Nanobody mutations against a Bacillaceae glutaredoxin family protein

The target is a glutaredoxin family protein from Bacillaceae, or possibly one domain of it.

Target sequence: MKEIMFYTRTQCPLCLKAKEALLIVQRDMQVSIKEIDIHSSDQLVERFGLMIPVVEYEGKVLQYGQIDPLKLQNQLK

Starting nanobody (VHH): EVQLVESGGGLVQAGGSLRLSCVASGIGPNLDVMAWYRQPPGNERDWVATIVNDRTAYADSVKGRFTVSRDNAKNTLYLQMNSLEPEDTATYYCWDVMKGIWGQGTLVTVSS

Structure prediction before any mutation:
């Protein structure tokens, strides 16, 4: 089962929309989602603070900002 | 695949300036989301700066002294370093955030 990294924060409307997109992907594919709040680490804020929300798989960022679930499904196939 | 090659490092006196370059080559280079890191001797790699499209962010230790920019026509990321201090001595790496690819690094030595 593929594990998707989802970098997010609180009070983030785009992050809420990204979560909805990930749930759509999860309905159609066997994937797990690991949700990480970037404020849990200074290094995560440094890395992703300008990009959130971020969807990463196997060390590569697949999408950031506005997440398209259909495109994401194709990237994960 | 994309390869990143840094250049422009060298020995410089404190108070001096250097401009580092990071040239991206290969199939489909994209410089929209890039970063600079540095590794001081005997230490871990530290974040320096990030550029995401038209937005930039800098570590507090380099704010006002360093500027990141890019020239998409040349597939090149730049780091302009001014008012250099001995504490800026490090190997500097560019990093493609989307692809997870590092360059080989370029050594900057700042003498007092």

The target site combines helical residues (Glu46, Arg47, Phe48, Leu50, Met51), strand residues (Lys60, Val61, Leu62, Tyr64) and the loop residue Gly59. Numbering is sequential along each chain and follows no antibody scheme. All structures and binding effects here are model predictions, and experiments might show something different. Each mutant is made from, and compared with, the baseline, meaning the best design so far.

1. What does T56V do in CDR2? Prediction: modelled binding is about the same. Threonine and valine both only graze the target's Leu50, so the hydroxyl seems to matter little. Thr56 stays.

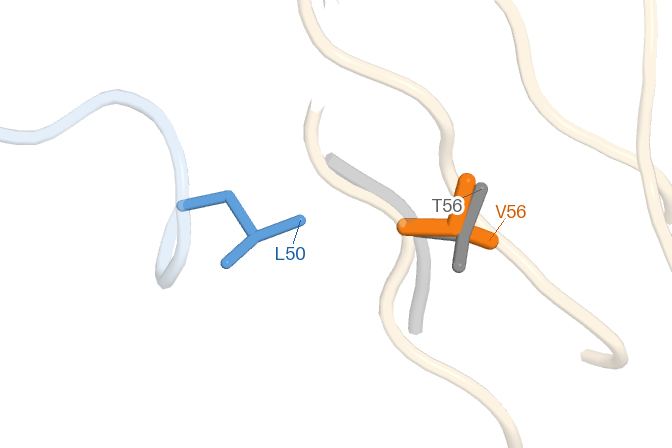
T56V beside target Leu50, with the old side chain gray, the new one orange and target residues blue. The close-ups each come from a single predicted structure, whose polar contacts are dashed; the description keeps to bonds found in a majority of the models.

2. How does N53K, also in CDR2, fare? Prediction: expected binding hardly changes. Asn53 hydrogen-bonds to the target's Tyr64, whereas lysine only brushes it, which suggests that this bond is dispensable. The baseline keeps Asn53.

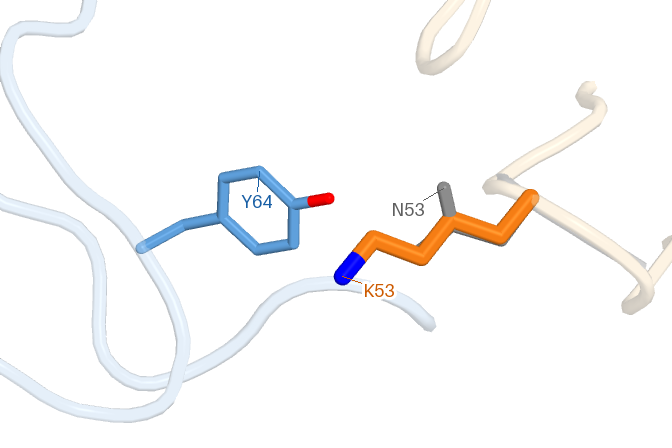
N53K with target Tyr64.

3. What follows from M98E in CDR3? Prediction: a large loss. Met98 lies against the target's Val61 and Tyr64 and shares a backbone hydrogen bond with Val61, but the mutant cannot be placed reliably. Burying a carboxylate against this largely nonpolar surface is probably costly.

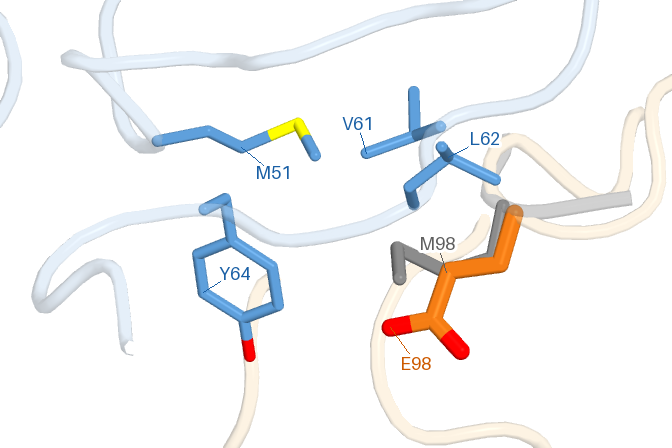
M98E laid onto the baseline pose, with target Met51, Val61, Leu62 and Tyr64.

4. Does K99L in CDR3 change anything? Prediction: the mutant is a comparable predicted binder. Lys99 has only marginal contact with the target's Lys60, and leucine merely skims Gly59 and Lys60. The position looks peripheral, and Lys99 stays.

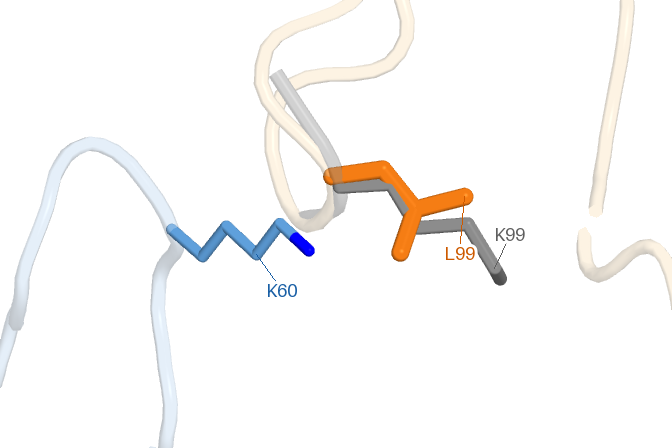
K99L with target Lys60.

5. What about T50L in CDR2? Prediction: the modelled interface deteriorates sharply. The binder's Thr50 lightly touches the target's Glu46 and Leu50, and with leucine no dependable binding mode emerges. Light contact need not mean spare room, and leucine may be too large here.

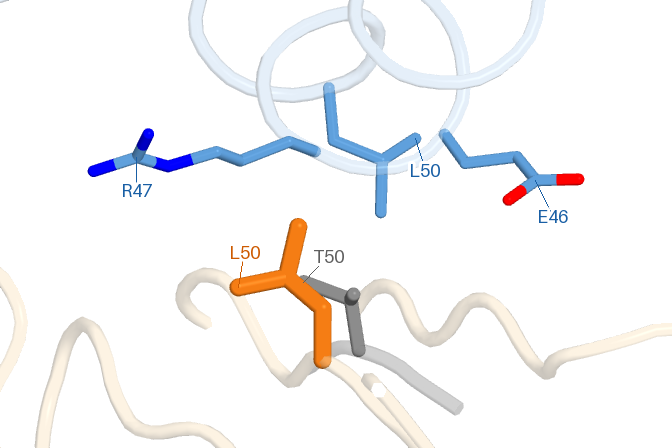
T50L with target Glu46, Arg47 and Leu50.

6. How does G100R in CDR3 compare? Prediction: the mutant is expected to be a much weaker binder. Gly100 just reaches the target's Gly59, while arginine leaves the complex uncertain. Its positive charge may be unwelcome near the target's Lys60.

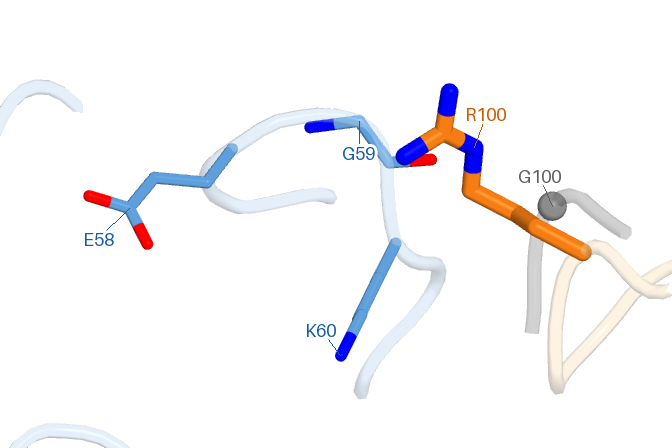
G100R with target Glu58, Gly59 and Lys60.

7. What happens with V33F in CDR1? Prediction: modelled binding is far weaker. Val33 nestles against the target's Met51 and Tyr64, and the mutant has no convincing placement. Phenylalanine is also hydrophobic, so its bulk is the likelier problem.

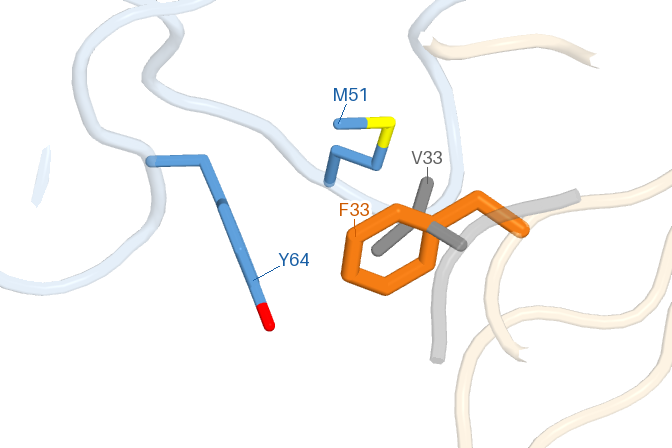
V33F with target Met51 and Tyr64.

8. What is the effect of A57L in CDR2? Prediction: the mutant is a much poorer predicted binder. Ala57 rests on the target's Leu50, but with leucine the model cannot settle on an arrangement. There may be room for little more than a methyl group.

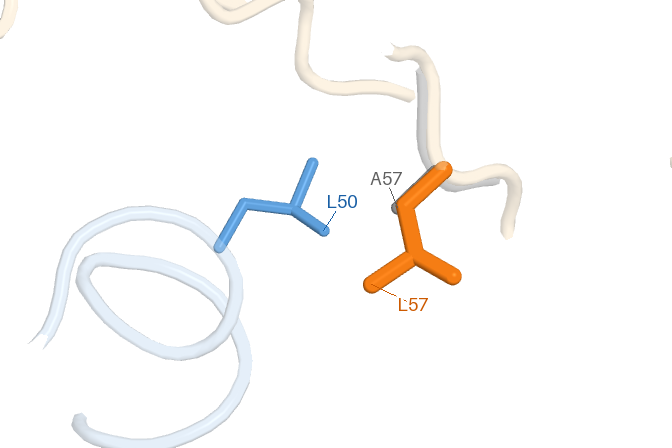
A57L with target Leu50.

9. What does G100Y do? Prediction: the modelled interface improves. Where glycine only grazes the target's Gly59, tyrosine lies against Gly59 and Glu56 and hydrogen-bonds to Glu56. Size alone therefore seems not to explain the arginine result, and a neutral ring with a hydroxyl apparently suits this edge. G100Y joins the baseline.

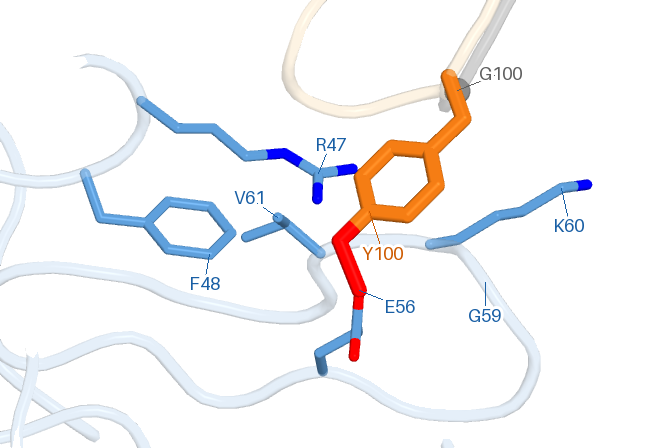
G100Y with target residues including Glu56, Gly59 and Lys60.

10. How does V52L in CDR2 fare? Prediction: a large loss. Val52 contacts the target's Leu50, Met51 and Tyr64, whereas the mutant cannot be positioned with confidence. The extra carbon may be hard to fit into the interface as this baseline forms it.

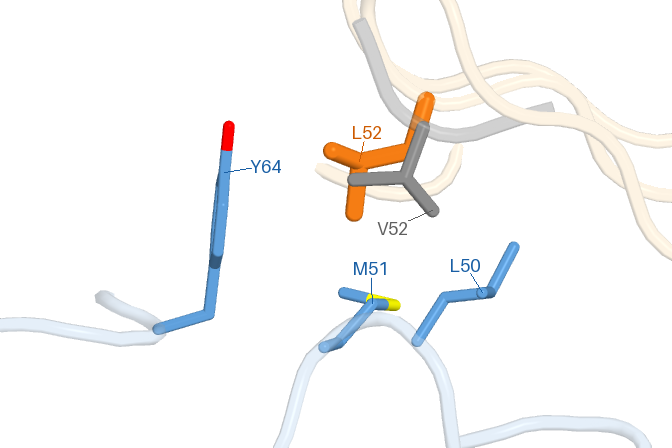
V52L with target Leu50, Met51 and Tyr64.

11. What comes of R55M in CDR2? Prediction: expected binding is much weaker. Arg55 lies along the target's Leu50 and hydrogen-bonds to its backbone. Methionine offers a long side chain with no hydrogen-bond donor, which may be why no reliable complex appears.

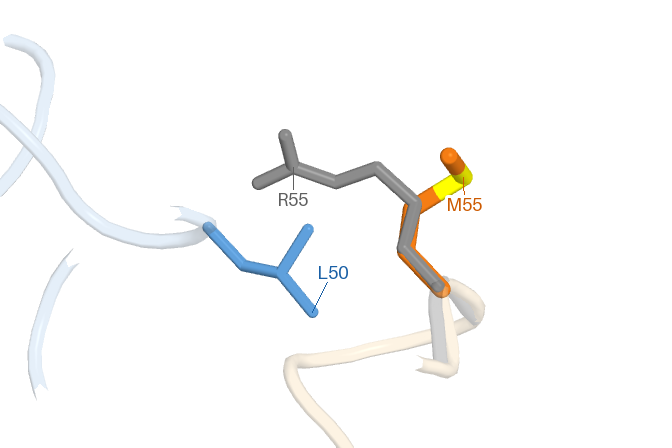
R55M laid onto the baseline pose, with target Leu50.

12. Where does M98I leave the design? Prediction: it is a poorer predicted binder. Isoleucine keeps the backbone hydrogen bond to the target's Val61 and the packing against Val61 and Tyr64. The contacts do not explain the loss, and Met98 stays.

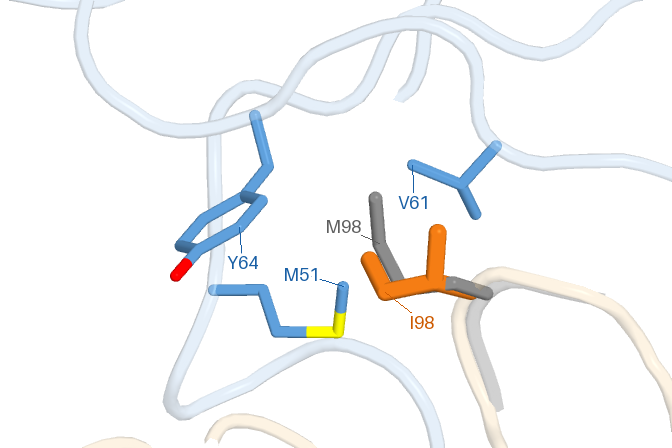
M98I with target Met51, Val61 and Tyr64.

13. What about T50K? Prediction: the modelled interface deteriorates greatly. Threonine's glancing contacts with the target's Glu46 and Leu50 give way to an uncertain placement, although lysine could in principle pair with Glu46. Together with T50L, this suggests that longer side chains fit poorly, charged or not.

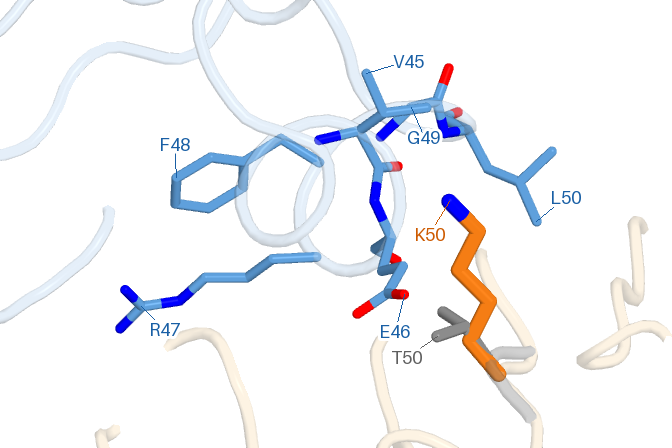
T50K laid onto the baseline pose, with target residues Val45 through Leu50.

14. What does V97E do in CDR3? Prediction: the mutant is expected to be a stronger binder. Val97 packs against the target's Met51; glutamate keeps that contact, reaches Val61 and Arg47, and forms a salt bridge with Arg47. Elsewhere, the binder's Val52 stops packing against target Tyr64, Met98 loses its backbone bond to target Val61, and Tyr100 no longer packs against target Glu56. The charge pair and wider contact apparently outweigh these losses. V97E is carried forward.

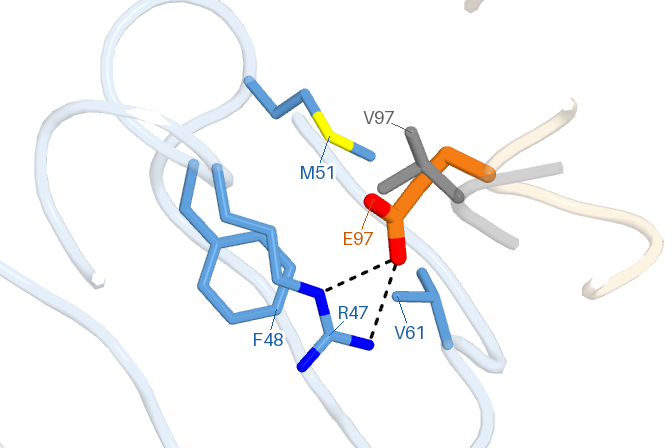
V97E with target Arg47, Phe48, Met51 and Val61.

15. How does A57R compare? Prediction: modelled binding is far weaker. The nanobody adopts a different pose. In place of alanine's contact with the target's Leu50, arginine lies along target His39, Ser40, Ser41 and Asp42, hydrogen-bonding to the backbone of the first two and forming a salt bridge with Asp42. As with leucine, a larger residue probably does not fit the original arrangement, and the new contacts do not compensate.

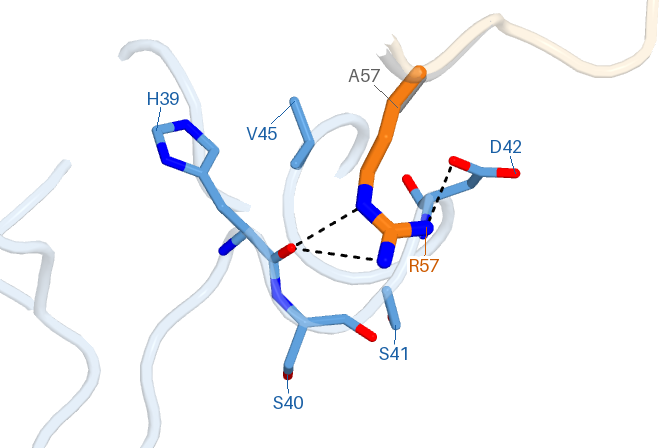
A57R with the old binder laid onto the new pose, showing target His39, Ser40, Ser41, Asp42 and Val45.

16. What does V52L do on the present baseline? Prediction: a gain. Val52 now contacts the target's Leu50 and Met51, and leucine keeps both while reaching Tyr64. The binder's Asp32 also gains packing and a hydrogen bond with Tyr64. Only V97E separates this design from mutant 10, so Glu97 may shift the interface enough to make room for leucine. V52L enters the baseline.

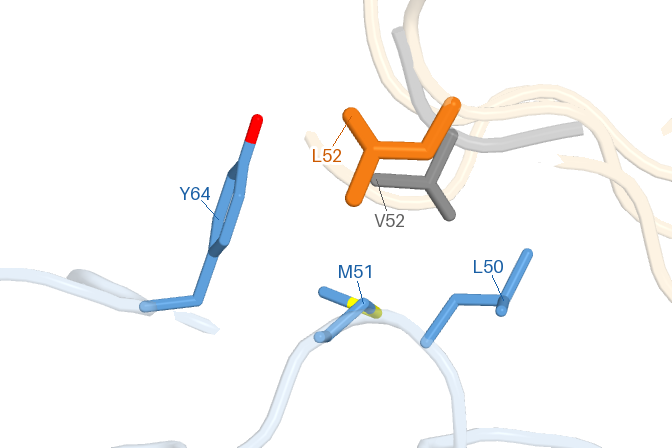
V52L with target Leu50, Met51 and Tyr64.

17. What follows from E97L? Prediction: the mutant is a far poorer predicted binder. Glu97 contacts the target's Arg47, Met51 and Val61, while leucine yields no trustworthy complex. Losing the salt bridge with Arg47 probably contributes. Since valine supports a defined pose in earlier baselines, leucine's shape or the changed surroundings may matter too.

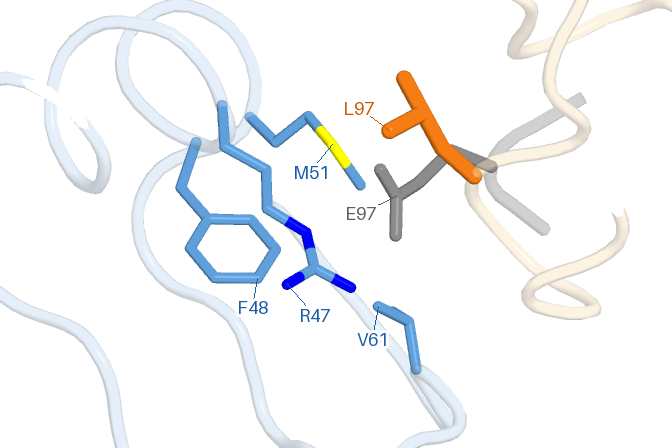
E97L with target Arg47, Phe48, Met51 and Val61.

18. How does L52F fare? Prediction: the modelled interface deteriorates severely. Leu52 spans the target's Leu50, Met51 and Tyr64, but phenylalanine retains only Tyr64, and the binder's Arg55 stops packing against Leu50. The rigid ring seems unable to follow this surface, and Leu52 stays.

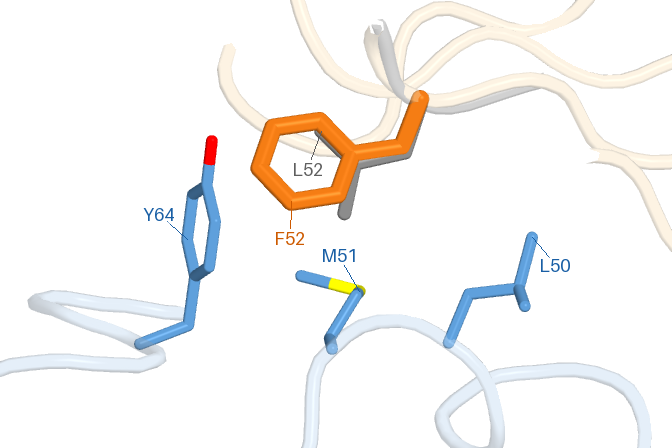
L52F with target Leu50, Met51 and Tyr64.

The best design overall is mutant 16, which carries V52L, V97E and G100Y. It is a far better predicted binder than the starting nanobody, and its interface is modelled with confidence.

Final sequence: EVQLVESGGGLVQAGGSLRLSCVASGIGPNLDVMAWYRQPPGNERDWVATILNDRTAYADSVKGRFTVSRDNAKNTLYLQMNSLEPEDTATYYCWDEMKYIWGQGTLVTVSS

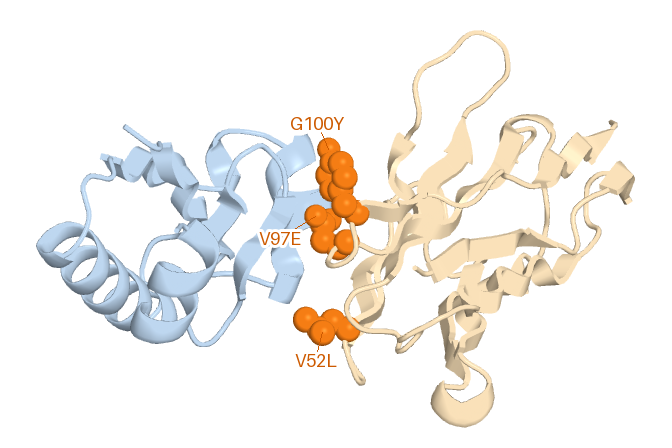
The whole final complex, with the target pale blue, the binder pale orange and the side chains changed by V52L, V97E and G100Y as orange spheres.

What does this target want from a binder? The predictions favor closely fitted nonpolar side chains over the target's Leu50, Met51, Val61 and Tyr64. The binder supplies compact Val33, small Ala57 and flexible Met98, with short Thr50 also resting on target Leu50 in the final model. Leucine is favored at binder position 52 when Glu97 is present, and valine when position 97 is valine.

Around this core, the predictions favor specific polar partners: Glu97 pairing with target Arg47, and Arg55 bonding to the backbone of target Leu50. The binder's Asp32 bonds to target Tyr64, though no mutant tests it. Tyrosine is preferred at binder position 100, where it ends up against target Lys60, so its benefit may not rest on its earlier contacts with target Glu56.

The predictions argue against larger side chains at binder positions 33, 50 and 57, phenylalanine at 52, methionine at 55, leucine at 97, glutamate or isoleucine at 98, and arginine at 100. Positions 53, 56 and 99 appear indifferent to the one mutation tried at each.